Interviewer: The target is the toxin component of a Brevibacterium toxin-antitoxin system: MDIEATLTEWEDGCDLVISAVAPVDRATVWSYVTDPDSASQWFAPWSRDDDVVTFDFDGEQLTGEIMGSEDERFFLLELPFGRVGLSVGEQTPDSTRLTVTHTFATCEEAAHTVPEIGPVWDTHLRALLTELGVKNVDIDEDSQARMYANLTVEDQ

The starting nanobody, numbered sequentially, is: QVQLQESGGGLVQAGGSLTLSCAVSGLTFINYIMGWFRQAPGKEREFVAAIGLTRSRTYYTDSVKGRFTISRDNAKNTVFLQMNSLKPEDTAVYYCAAKLAFLKSGTYDPDAYYYWGQGTQVTVSS

Where do they meet?

Designer: The nanobody's CDR loops cover a hydrophobic patch on the target, including F43, F57, F81 and V120, bordered by acidic D58, E60, E116 and D142. All structures and outcomes here are computed, not measured, and real binding may differ.

Interviewer: Each design mutates the incumbent, the best binder so far. Does T28P/T54I/L100Y hold on as well as the start?

Designer: No, it is predicted to hold far less well, with no reliable pose. Proline may disrupt the backbone hydrogen bond to the target's D58, and tyrosine may crowd its F57, E60 and L62.

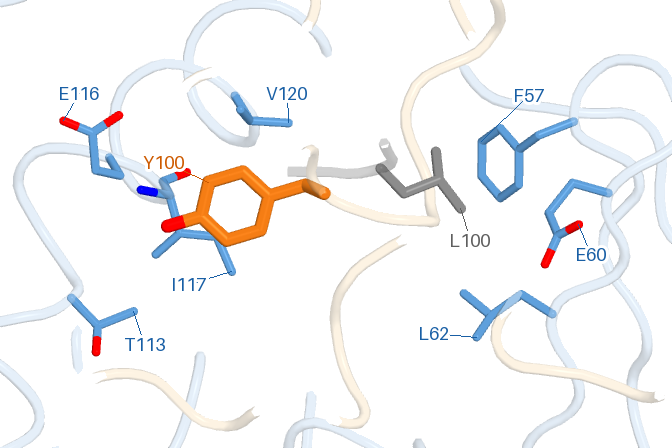
L100Y near target F57, E60 and L62, with the old side chain gray, the new orange and target residues blue. Here and below, any dashes link polar atoms that lie close in one sampled model; only those that persist from model to model count as bonds in the text.

Interviewer: Would Y32R/L53W/Y114R bind less well?

Designer: No, it is predicted to bind better, and becomes the incumbent. In CDR1, R32 keeps tyrosine's hydrogen bond to the target's F57 backbone and adds salt bridges to D58 and E60. W53 bonds to target Q144, and R114 lies against E60. Complementary charge plausibly helps, though no mutation is isolated.

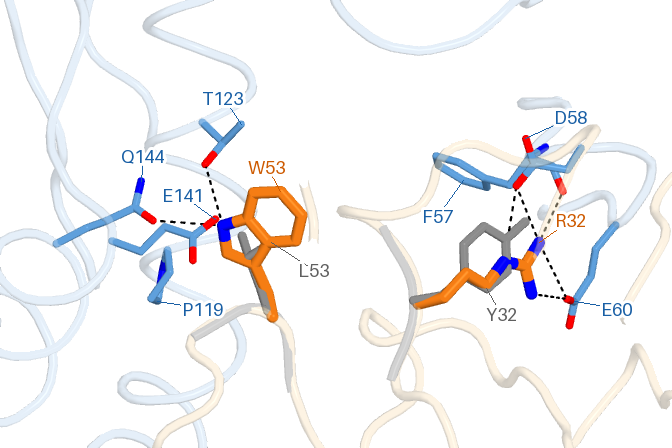
L53W and Y32R with target D58, E60, P119 and Q144.

Interviewer: Does L27M/R32E/A101P impair binding?

Designer: Yes, severely in the prediction, which finds no dependable pose. Glutamate would face the target's acidic D58 and E60, and proline may distort CDR3.

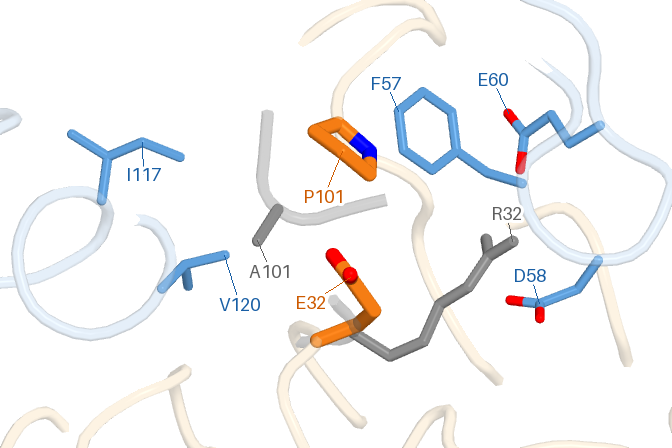
R32E and A101P overlaid on the earlier pose, near target D58, E60 and I117.

Interviewer: Does T54E/Y59F/A101S keep its grip?

Designer: Its predicted grip is weaker. E54 still touches the target's P119 and A145, but brings negative charge to an acidic surface. F59 loses slight contact with target E116, and W53 its bond to Q144.

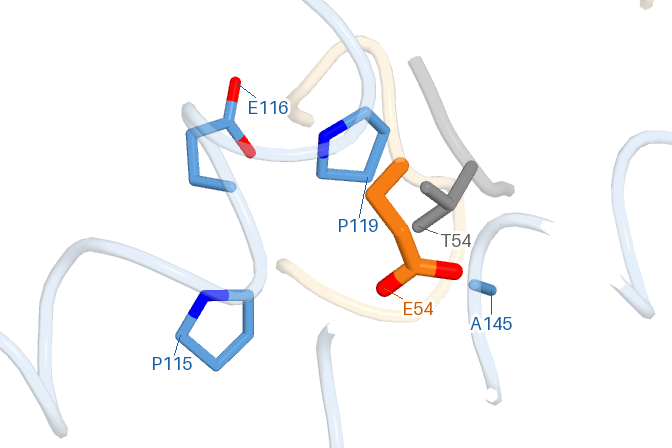
T54E beside target P119 and A145.

Interviewer: Would N31Q/R57Y/R114K bind less well?

Designer: No, about as well by prediction, so the incumbent stays. Q31 keeps the bond to the target's H124 and reaches its F43 backbone. Y57 and K114 preserve their predecessors' contacts. Extra contacts need not mean improvement.

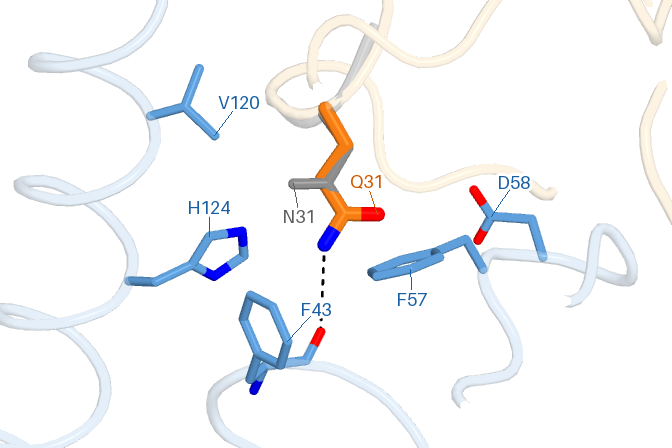
N31Q with target F43, F57 and H124.

Interviewer: Does F102I/L103H/R114K impair binding?

Designer: Yes, predicted binding falls sharply. The binder's F102, in CDR3, nestles among the target's F43, F57, F81, I117, V120 and W121. Isoleucine loses F43, V120 and W121, suggesting it fills that pocket poorly. H103 leans on target L62.

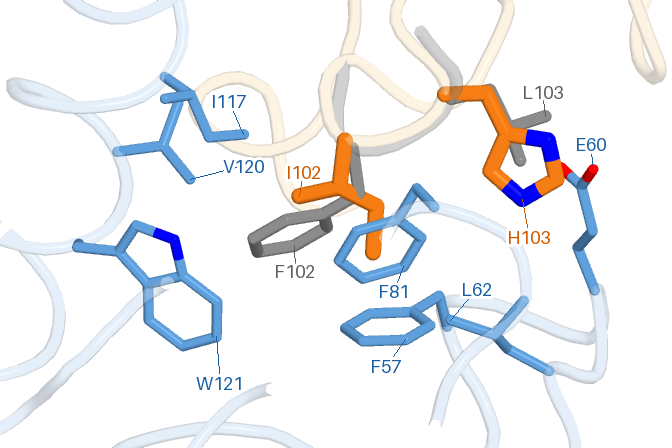
F102I and L103H among target F57, L62, F81 and W121.

Interviewer: Does R32Y/G52A/T54S hold on as well as before?

Designer: Yes, about as well in the model, and nothing is carried forward. Y32 trades the salt bridges for a hydrogen bond to the target's D58, A52 grazes E116, and S54 keeps threonine's contacts. So arginine at 32 is not indispensable here.

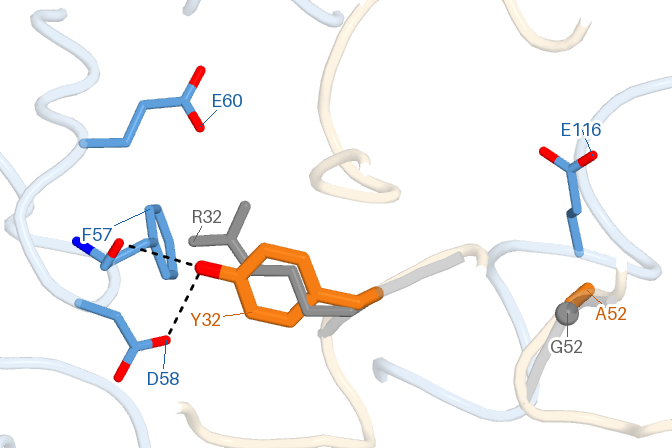
R32Y and G52A near target D58, E60 and E116.

Interviewer: Would I30V/T54S/D111S bind less well?

Designer: No, it is expected to bind better, and takes over as incumbent. V30 touches the target's V120 as well as T123, while S54 keeps P119 but loses A145. Position 111 makes no steady contact either way. A closer fit or less negative charge could explain the gain.

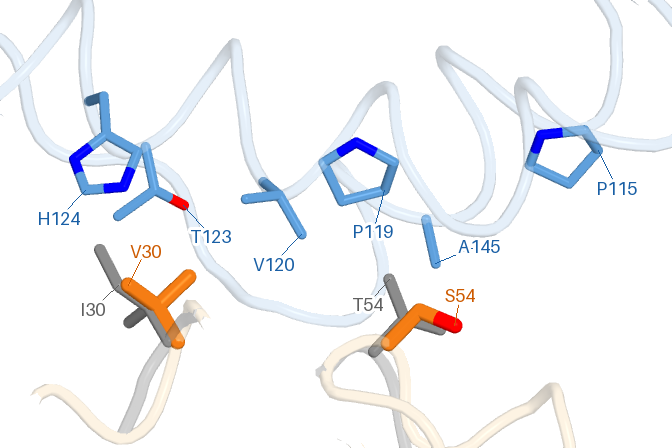
I30V and T54S with target P119, V120 and T123.

Interviewer: Does V30S/R32Y/G52A impair binding?

Designer: Yes, the prediction is worse. Serine only brushes the target's V120 and T123, and the salt bridges from position 32 go. R32Y/G52A was tolerated in another background, so losing valine's hydrophobic contact may matter.

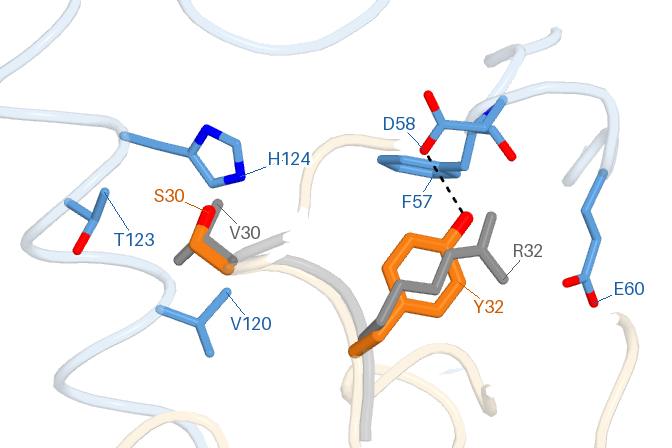
R32Y and V30S near target D58, E60, V120 and T123.

Interviewer: Does T28I/G52D/F102Y still hold on as well?

Designer: No, the computed hold is far poorer, without a trustworthy pose. Isoleucine cannot make threonine's side-chain bond to the target's D58, aspartate would approach its E116, and tyrosine would put a hydroxyl into a greasy pocket. Any could contribute.

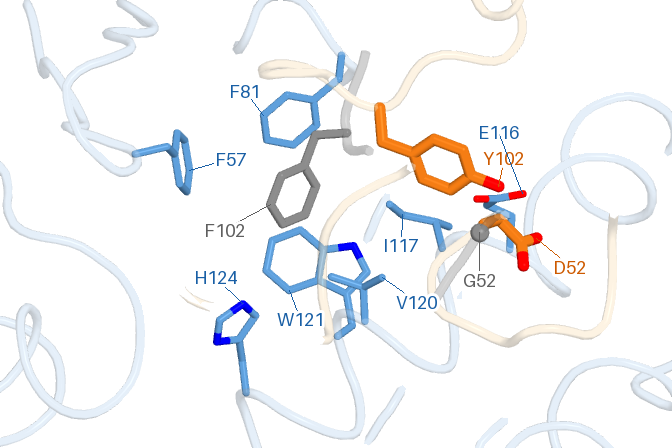
F102Y and G52D overlaid on the earlier pose, near target F81, E116 and W121.

Interviewer: Would S54G/R114K/Y115D bind less well?

Designer: Yes, much less well, the model suggests. Y115 bonded to the target's D58 backbone; aspartate instead sits near its E60, probably repelling it, and R32 loses its E60 salt bridge. G54 hardly reaches target P119, though K114 gains a bond to the G59 backbone.

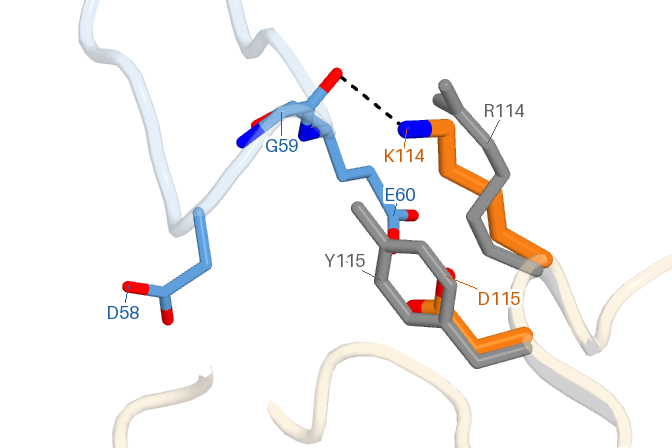
R114K and Y115D beside target D58, G59 and E60.

Interviewer: Does T28I/S54L/L100N impair binding?

Designer: Yes, heavily as predicted, and no pose is convincing. Asparagine seems ill suited to replace leucine against the target's F57 and L62. The hydroxyl at 28 disappears again, and L54 may crowd target P119.

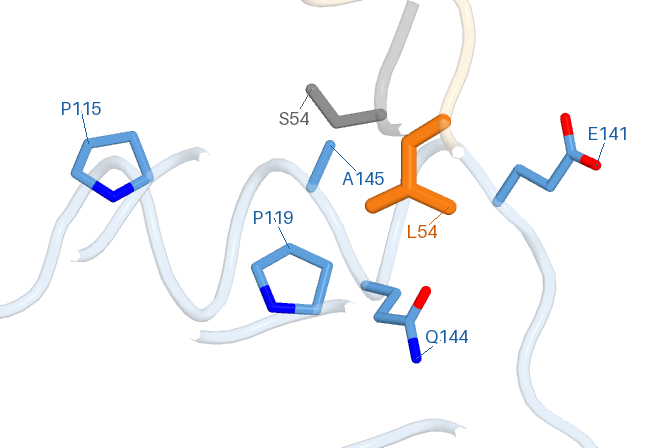
S54L near target P119 and A145.

Interviewer: Does V30Y/N31S/A101M keep its hold?

Designer: No, its modelled hold is far weaker. Y30 exchanges the target's V120 for H124, and S31 loses the H124 hydrogen bond. M101 presses against target E116, I117 and V120, while the binder's L100 and L103 lose contacts, perhaps displaced by the bulk.

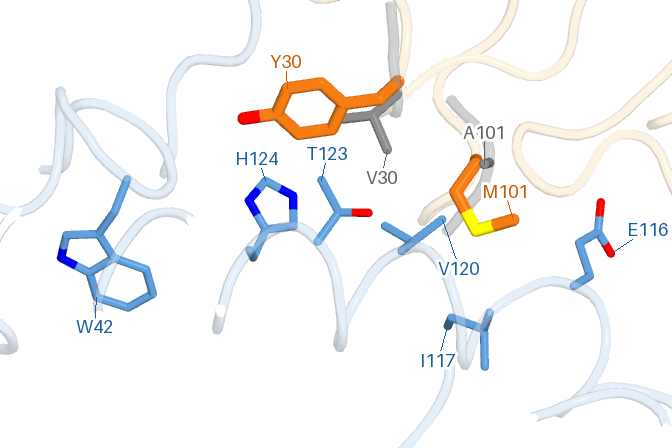
V30Y and A101M with target I117, V120, T123 and H124.

Interviewer: Would N31S/R32Y/R57Y bind less well?

Designer: Yes, far less well in the prediction. S31 and Y57 retain their contacts, but the salt bridges from 32 vanish, and F102 loses the target's F57 and I117. Both tyrosines were tolerated in other designs, so the contacts only partly explain the drop.

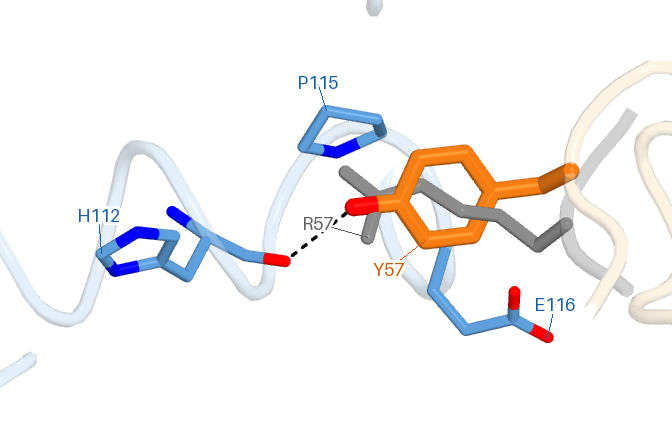
R57Y beside target H112, P115 and E116.

Interviewer: Does W53H/Y59H/R114Q impair binding?

Designer: Yes, it is expected to weaken. H53 adds hydrogen bonds to the target's T123 and Q144, but H59 loses the bond to E116, and Q114 offers E60 no positive charge. Those losses may outweigh the gains.

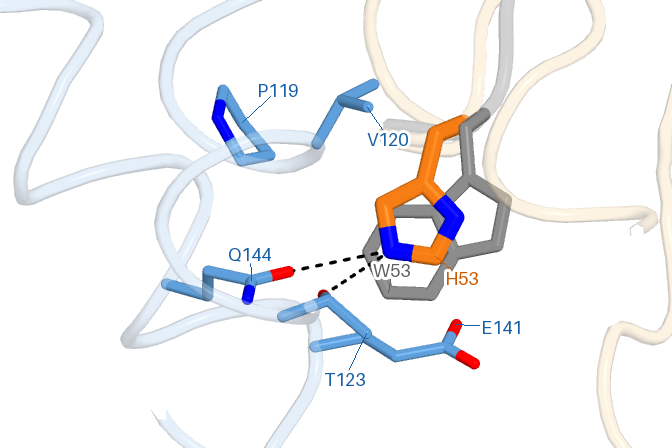
W53H with target P119, T123 and Q144.

Interviewer: Does Y59G/F102N/Y115F hold on as well as before?

Designer: No, far less well by prediction. N102 keeps only the target's F81, largely vacating the pocket. Removing the two tyrosines also costs their hydrogen bonds to target E116 and the D58 backbone.

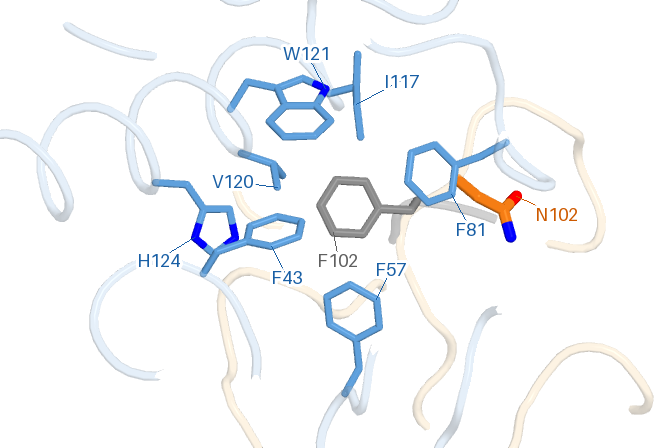
F102N among target F43, F57, F81 and W121.

Interviewer: Would T28S/R55F/R114A bind less well?

Designer: Yes, the model expects weaker binding. F55 still touches the target's E141 but forfeits salt bridges to E141 and D142. A114 scarcely reaches E60, and S28 keeps only the backbone bond to D58. Losing positive charge is a plausible cause.

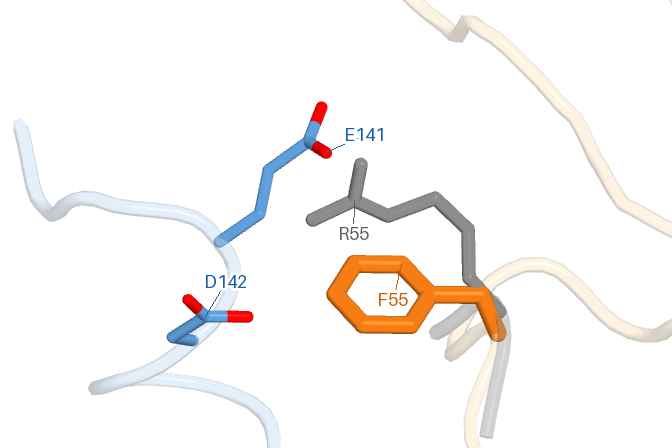
R55F beside target E141 and D142.

Interviewer: Does G52Q/S54Y/R55W impair binding?

Designer: Yes, greatly in the prediction, with no credible pose. Larger residues at 52 and 54 may crowd CDR2 against the target's E116 and P119, and tryptophan cannot replace arginine's salt bridges.

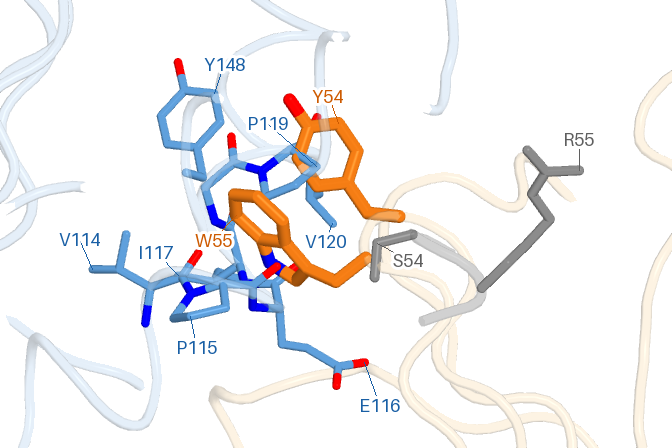
R55W and S54Y overlaid on the earlier pose, near target E116 and P119.

Interviewer: Which design is best overall?

Designer: The one carrying I30V/Y32R/L53W/T54S/D111S/Y114R. It is predicted to bind far better than the start, with a confidently modelled interface: QVQLQESGGGLVQAGGSLTLSCAVSGLTFVNRIMGWFRQAPGKEREFVAAIGWSRSRTYYTDSVKGRFTISRDNAKNTVFLQMNSLKPEDTAVYYCAAKLAFLKSGTYDPSAYRYWGQGTQVTVSS

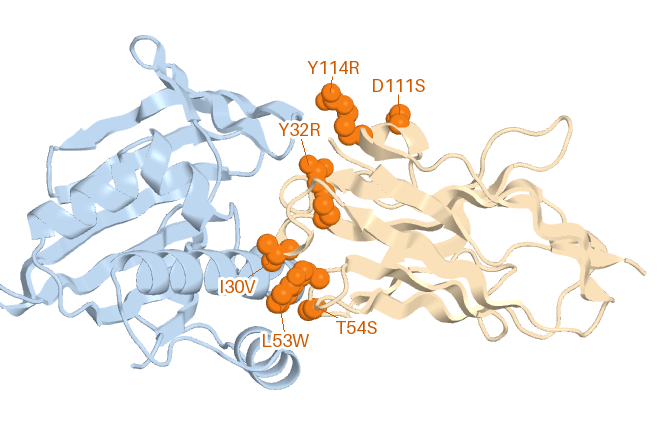
The final complex, target pale blue and binder pale orange, with mutated side chains as orange spheres.

Interviewer: What does this target want from a binder?

Designer: The predictions favor a hydrophobic center: phenylalanine at 102 in the target's aromatic pocket, leucines at 100 and 103 beside it, valine at 30 against V120, and tryptophan at 53 on P119. Around it, they favor arginines at 32, 55 and 114 facing the target's acids, though tyrosine at 32 and lysine at 114 can be tolerated. The binder's T28, N31, Y59 and Y115 supply hydrogen bonds worth keeping.

Since mutations came in groups, individual roles remain inferences. Still, the predictions favor small residues at 52, 54 and 101, and avoiding new acidic side chains at the interface, prolines in these loops, and smaller or more polar replacements for F102.